User: What surface does this 69-residue minibinder cover on its target, the nucleotidyl transferase AbiEii toxin of a type IV toxin-antitoxin system from Pseudonocardiaceae?

Target: MVDHEVRRIGALDPRDQRTFEIKVAGPAALLVSKIVKIAERREQPHRLKPKDGLDVLRLLRAIDTAPLASSLARVAEDELPSTVVAGAVEDLRGLAGGPEELLPRLAAEAEMGFSDPDEIKMSVVVLVEDLLQEFDGLRRR

Starting binder: NEEEEEKKELKEEIIDFLDDMFDKAIEAAEKAWKKTEDEEELIAIILFMFIASFIYLKLRAAIKEYFNQ

Co-folded model of the target and the binder:
Amino acid sequence: MVDHEVRRIGALDPRDQRTFEIKVAGPAALLVSKIVKIAERREQPHRLKPKDGLDVLRLLRAIDTAPLASSLARVAEDELPSTVVAGAVEDLRGLAGGPEELLPRLAAEAEMGFSDPDEIKMSVVVLVEDLLQEFDGLRRR
Amino acid sequence: NEEEEEKKELKEEIIDFLDDMFDKAIEAAEKAWKKTEDEEELIAIILFMFIASFIYLKLRAAIKEYFNQ
């Protein structure tokens, strides 16, 4: 309810562009944070939390791919060390390179009993692929 | 060899503590997000999550850089 209602209210309110920009910029930083943590814990499976994978999927579903990719590129250039963002992007490629990789498996595990795990896994893979294609397109020149 | 392993263990311990604190901060914000129906409070929670993520990433990078020198 809350995250869905905020997006709809933002679209109808004259303040929407400030709220939308905050939401898009915040999720980019949060996405990087989740990926850094998941990637580090790859070697420590007992510290992995399936909810972190689900949070990544939720972020990818909540934000249009092109704005998210743009925010990620801006954060890399202006606000965070570029090596941190570049490292997270490279980790994301490996973590979601196929439906049986770690990130899709975590998201599906968190939704076990509520959603089709194969659908969840493919959603992660497709959305990450779309994000990476947009991000890579912005970095080329 | 033994000094390098002790330094690696300390770095990992500090990073694990920071990760855990960040996890708790985000979980608290998500719980508050689910409870709130006030738009101003919702915006504040989102802003907190953004700021916390930014600080977390900067601290994490600084810790790693310190231990790699």
């Amino acid at each position: 309810m809350v995250d869905h209602e905020v997006r709809r209210i933002g679209a109808l309110d004259p303040r929407d562009q400030r709220t939308f920009e905050i939401k898009v910029a915040g999720p980019a930083a949060l996405l990087v944070s989740k990926i850094v943590k998941i990637a580090e814990r790859r070697e420590q499976p007992h510290r992995l939390k399936p909810k972190d994978g689900l949070d990544v999927l939720r972020l990818l579903r909540a934000i249009d791919t092109a704005p998210l990719a743009s925010s990620l590129a801006r954060v890399a250039e202006d606000e965070l060390p570029s090596t941190v963002v570049a490292g997270a992007v490279e980790d994301l490629r490996g973590l979601a390179g196929g439906p049986e990789e770690l990130l899709p498996r975590l998201a599906a595990e968190a939704e076990m009993g509520f959603s089709d795990p194969d659908e969840i896994k493919m959603s992660v893979v497709v959305l990450v692929e779309d994000l990476l294609q947009e991000f890579d397109g912005l970095r080329r020149r | 060899n033994e000094e390098e392993e002790e330094k690696k263990e300390l770095k990992e311990e500090i990073i694990d503590f920071l990760d855990d604190m960040f996890d708790k901060a985000i979980e608290a914000a998500e719980k508050a997000w689910k409870k709130t129906e006030d738009e101003e409070e919702l915006i504040a929670i989102i802003l907190f999550m953004f700021i916390a993520s930014f600080i977390y990433l900067k601290l994490r990078a600084a810790i790693k850089e310190y231990f790699n020198q």

Model: Its two helices cover a largely nonpolar stretch of the target, including A25, G26, A29, V32, V36 and L80, bordered by charged residues such as K23, K37, E40 and K49. All structures and binding effects discussed here are computed predictions, not measurements.

User: The binder's K64, in helix 2, forms a salt bridge with target E40. What does K64→N do?

Model: Predicted binding is unchanged, so the parent sequence stays. Asparagine only grazes E40. The bridge seems dispensable, perhaps because binder R60 also pairs with that glutamate.

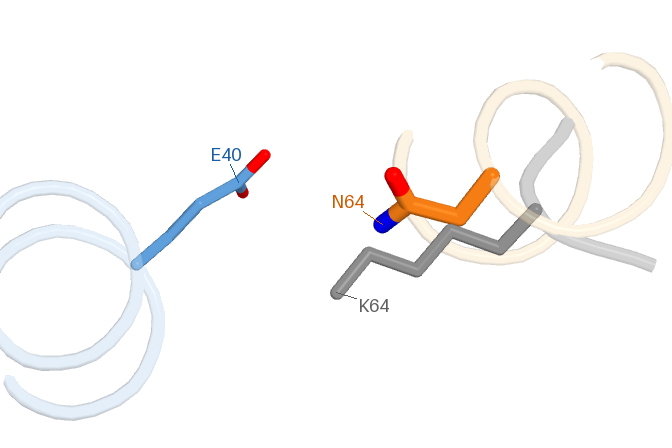
K64→N beside target E40, with the old side chain in gray, the new one in orange and target residues in blue. These views use one predicted model apiece and draw its polar contacts as dashes; the discussion ignores those that don't recur across predictions.

User: And Y56→D, where the helix 2 tyrosine rests against target S33?

Model: This mutant ranks about level and is not kept. Aspartate makes no lasting contact, while binder F22 gains one with target K37. The ring apparently adds little.

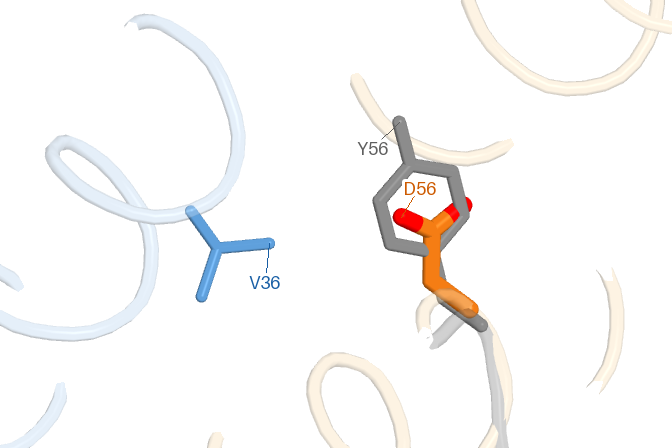
Y56→D near target V36, with the old binder laid onto the new pose.

User: What about L42→A + F54→K in helix 2? L42 has no regular partner, and F54 lies against target E79 and L80.

Model: No change in affinity is expected, and the parent sequence stands. A42 stays clear of the target. K54 loses L80 but forms a salt bridge with E79, possibly trading nonpolar contact for charge pairing.

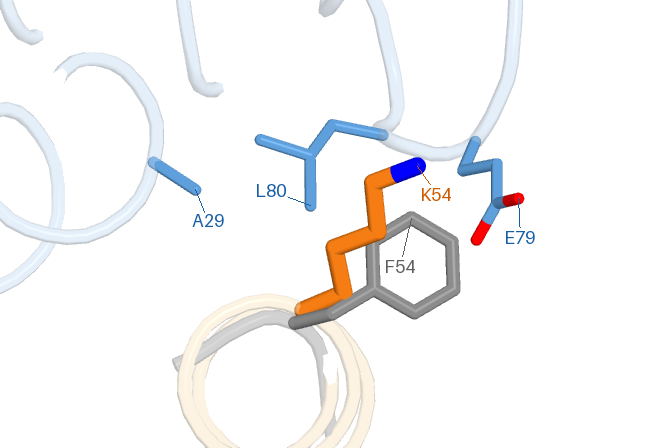
F54→K with target A29, E79 and L80.

User: D16, in helix 1, forms a salt bridge with target R47, and M49, in helix 2, brushes target L30. How does D16→E + M49→I fare?

Model: Predicted binding is greatly improved, and this becomes the parent sequence. E16 only skims target R41 and R47, while I49 settles against G26 and L30. Binder W33 also gains target I9, and binder E39 pairs with target K23. Branched isoleucine may fit the nonpolar patch better than flexible methionine, but neither mutation is tested alone, so the credit cannot be divided.

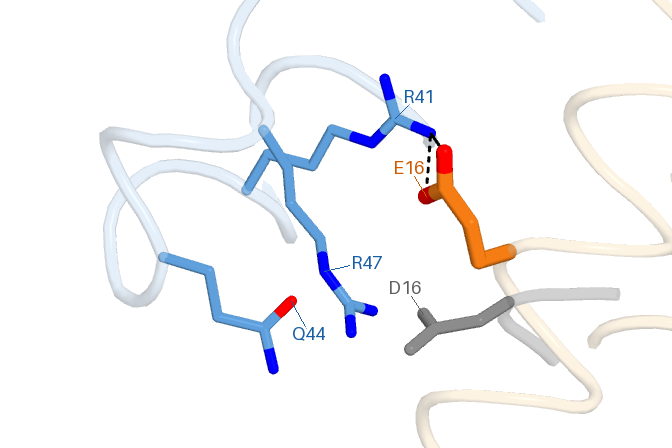
D16→E with target R41, Q44 and R47.

User: E37 sits in the binder's loop without a consistent target contact. What happens with E37→Y?

Model: It ranks much the same and is set aside. Tyrosine finds no partner either, suggesting that this position lies outside the interface. Elsewhere, binder L57 loses touch with target V84.

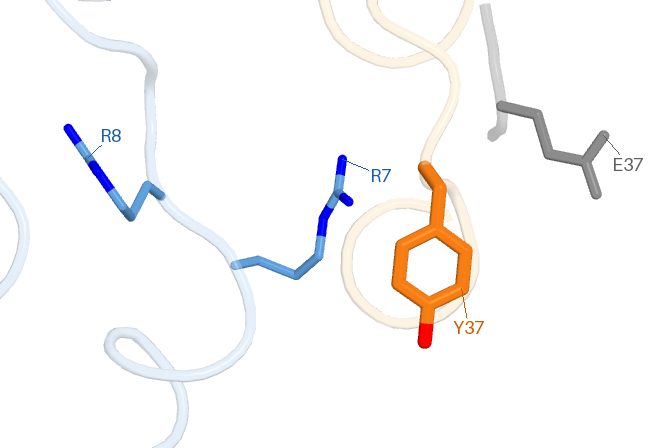
E37→Y near target R7 and R8.

User: How about S53→V + F54→Q? The serine touches target A29, and the phenylalanine E79 and L80.

Model: Predicted binding is unchanged, so neither is carried forward. V53 reaches target A29, L30 and S33, and Q54 hydrogen-bonds to the backbone of E79. However, binder I49, L57 and R60 lose target G26, V32 and V36, respectively, so gains and losses may cancel.

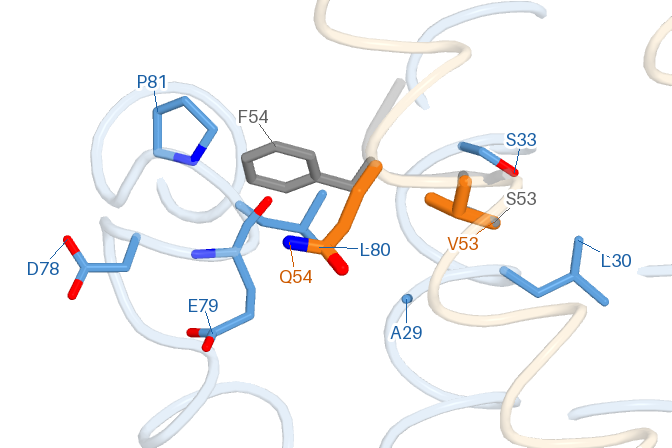
S53→V + F54→Q with target A29, L30, S33, E79 and L80.

User: I43, in helix 2, lightly touches target T19 and K23. What does I43→A do?

Model: Affinity is expected to hold steady, and the parent sequence remains. Alanine loses those glancing contacts, which probably contribute little.

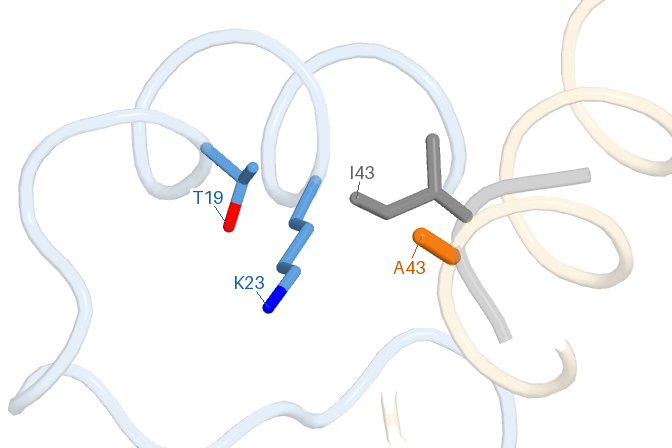
I43→A with target T19 and K23.

User: Loop residue D38 has no stable partner, while E39, in helix 2, forms a salt bridge with target K23. What comes of D38→Y + E39→Q?

Model: It ranks far lower and is dropped. The model cannot place the binder reliably, so new contacts are unknown. Glutamine lacks the charge to pair with K23, a plausible cause, though the tyrosine could also contribute.

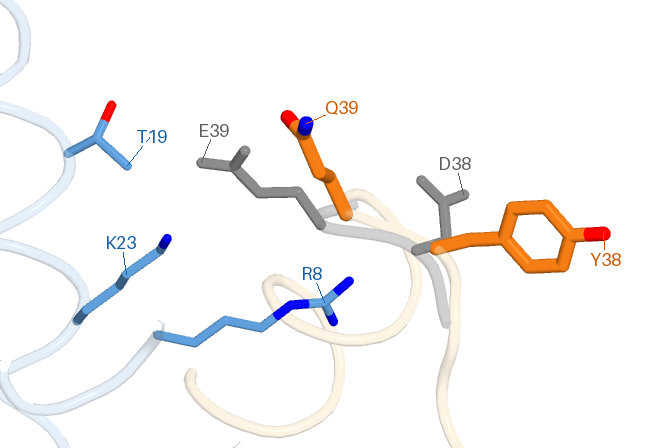
D38→Y + E39→Q near target R8, T19 and K23, with the mutant laid onto the earlier pose.

User: D23, in helix 1, bridges to target K37 and K49 but also sits near the negatively charged D52. And D23→W?

Model: Predicted binding is sharply reduced, and the mutant is discarded. No dependable binding pose emerges. Tryptophan cannot pair with the lysines and may be too bulky here, which likely outweighs any relief from repulsion by D52.

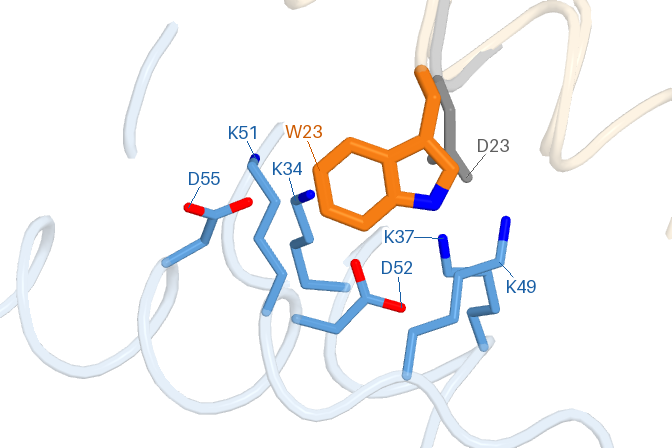
D23→W among target K37, K49 and D52, with the mutant laid onto the earlier pose.

User: What does D38→N do by itself, at that unpartnered loop position?

Model: The ranking hardly moves, and the parent sequence is retained. Asparagine also stays off the target, so a negative charge seems unnecessary here.

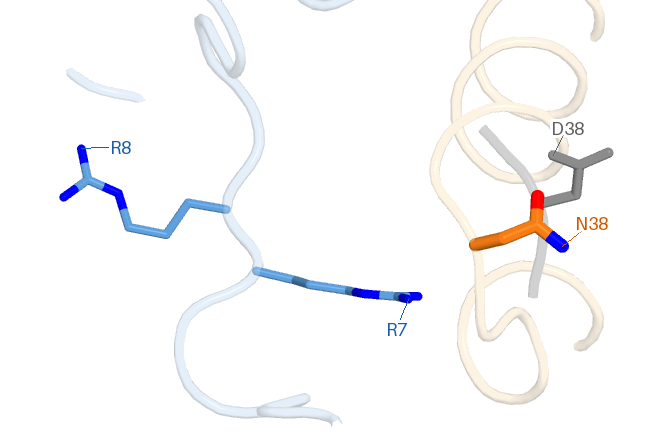
D38→N near target R7 and R8.

User: And E39→K, replacing the glutamate paired with target K23?

Model: This is expected to reduce affinity, so E39 stays. Lysine makes no persistent contact, and binder W33 loses target I9. The mutation removes a salt bridge and brings a positive charge near K23, and either could account for the decline.

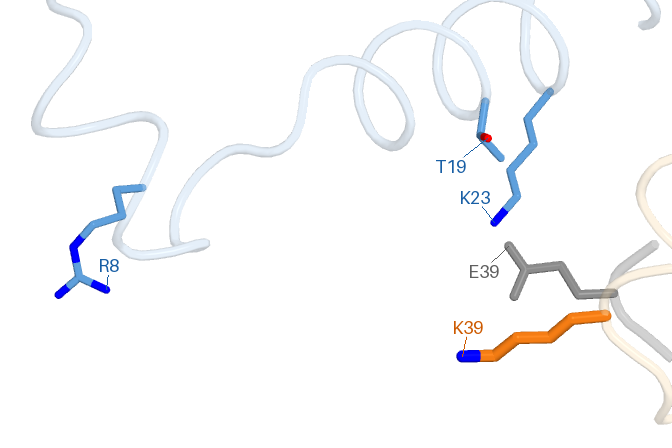
E39→K with target R8, T19 and K23.

User: How does D38→K + E39→A compare, again changing the free loop residue and the partner of target K23?

Model: It ranks lower and is not adopted. Neither new residue engages the target. Binder D20 gains a bridge to target R47, but binder I49 and L57 lose target G26 and V84. Every mutant lacking E39 fares worse, which points to its charge, although the effect of K38 is not isolated.

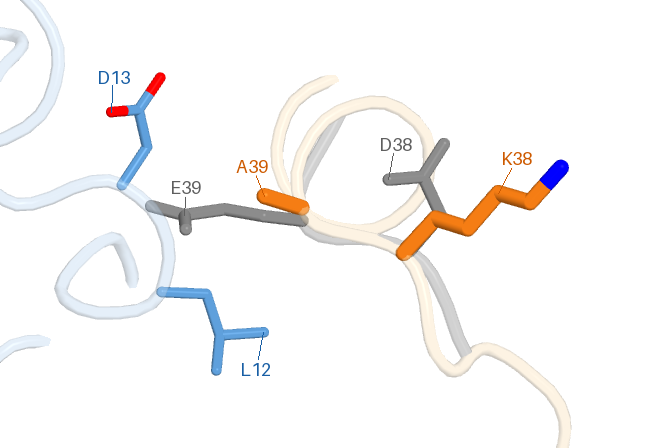
D38→K + E39→A near target L12 and D13, with the old binder laid onto the new pose.

User: I46, in helix 2, leans on target K23. What about I46→L?

Model: Predicted binding is improved by a large margin, making this the new parent sequence. Leucine keeps K23 and adds target I9 and P27. Binder W33 now lies against target R7 and hydrogen-bonds to its backbone. Leucine is the same size as isoleucine but branches farther from the backbone, which probably fills this site better and may help seat W33.

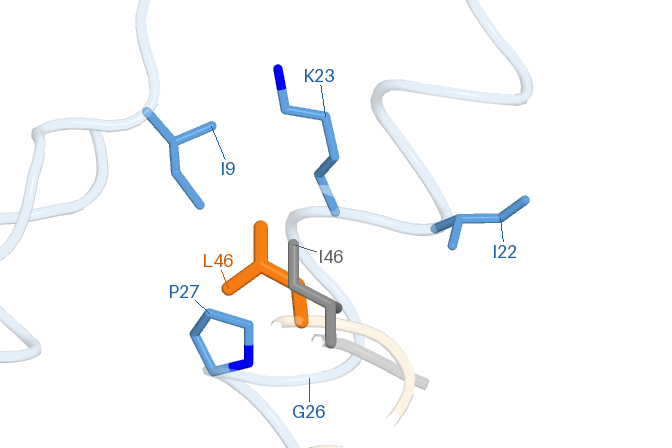
I46→L with target I9, I22, K23, G26 and P27.

User: Loop residue T36 grazes target R7, and S53 touches target A29. What is the result of T36→V + S53→T?

Model: The pair is expected to reduce affinity substantially and is rejected. V36 loses R7, while T53 still meets A29. Binder W33 loses target V6 and its hydrogen bond to R7, though binder E39 gains close contact with target K23. The T36 hydroxyl may help organize the loop beside W33. Valine at 53 is tolerated in another combination, which hints at position 36, but the two mutations are not separated.

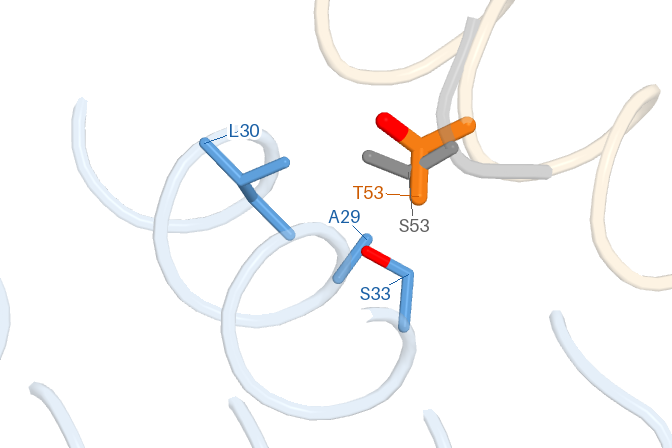
S53→T with target A29, L30 and S33.

User: E12, in helix 1, hydrogen-bonds to target Q44, while the binder's own E40, in helix 2, has no fixed partner. How does E12→F + E40→K do?

Model: Predicted binding is unchanged, and the parent sequence holds. F12 lies against target R47, perhaps offsetting the lost hydrogen bond, and K40 remains free. Binder T36 gains a backbone hydrogen bond to target R7, while W33 loses its packing there.

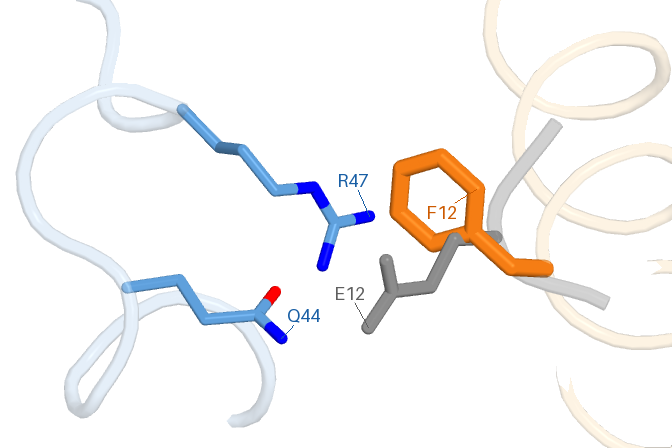
E12→F with target Q44 and R47.

User: L57, in helix 2, nestles among target V32, S33, V36, L80 and V84. What does L57→M do?

Model: This mutant ranks lower, so leucine stays. Methionine keeps only V36 and V84. Binder D20 and D23 gain bridges to target R47 and R41, but binder W33 and F50 lose contact with target R7 and E79. An unbranched chain probably fills this hollow less well.

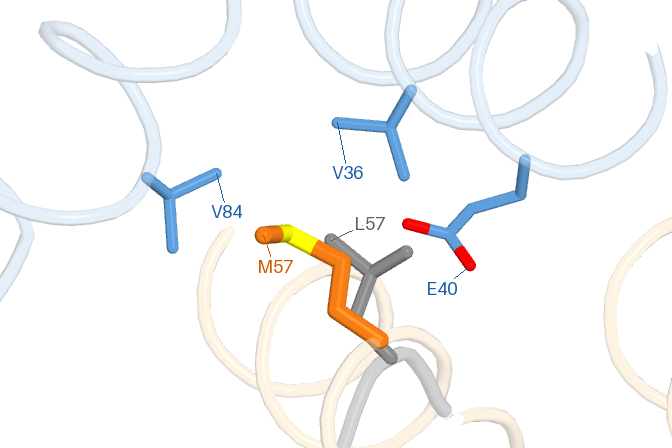
L57→M with target V36, E40 and V84, with the old binder laid onto the new pose.

User: Which design ranks best overall?

Model: The one carrying D16→E + I46→L + M49→I. It ranks far above the start, with a confidently predicted interface.

Final binder: NEEEEEKKELKEEIIEFLDDMFDKAIEAAEKAWKKTEDEEELIAILLFIFIASFIYLKLRAAIKEYFNQ

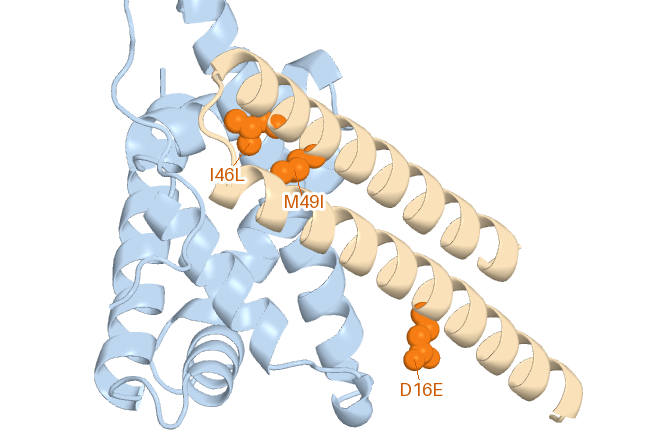
The whole final complex, with the target in pale blue, the binder in pale orange and side chains that differ from the start as orange spheres.

User: So what does this target want from a binder?

Model: The predictions favor well-fitted nonpolar side chains along helix 2: leucine at 46 against target I9, K23 and P27, and leucine at 57 among target V32, V36, L80 and V84. Isoleucine at 49 covers target G26 and L30, though its benefit appears only together with E16. Binder F50 and W33 also make broad contacts, but neither is varied.

Around that core, they favor acidic residues at binder 23, facing target K37 and K49, and at 39, facing target K23 and, in the final design, R7. Binder positions 37, 43, 56 and 64 tolerate the substitutions tried, as do 12, 40, 42 and 54 within paired mutations.

They disfavor tryptophan at 23, loss of the negative charge at 39, methionine at 57, and the combination T36→V + S53→T.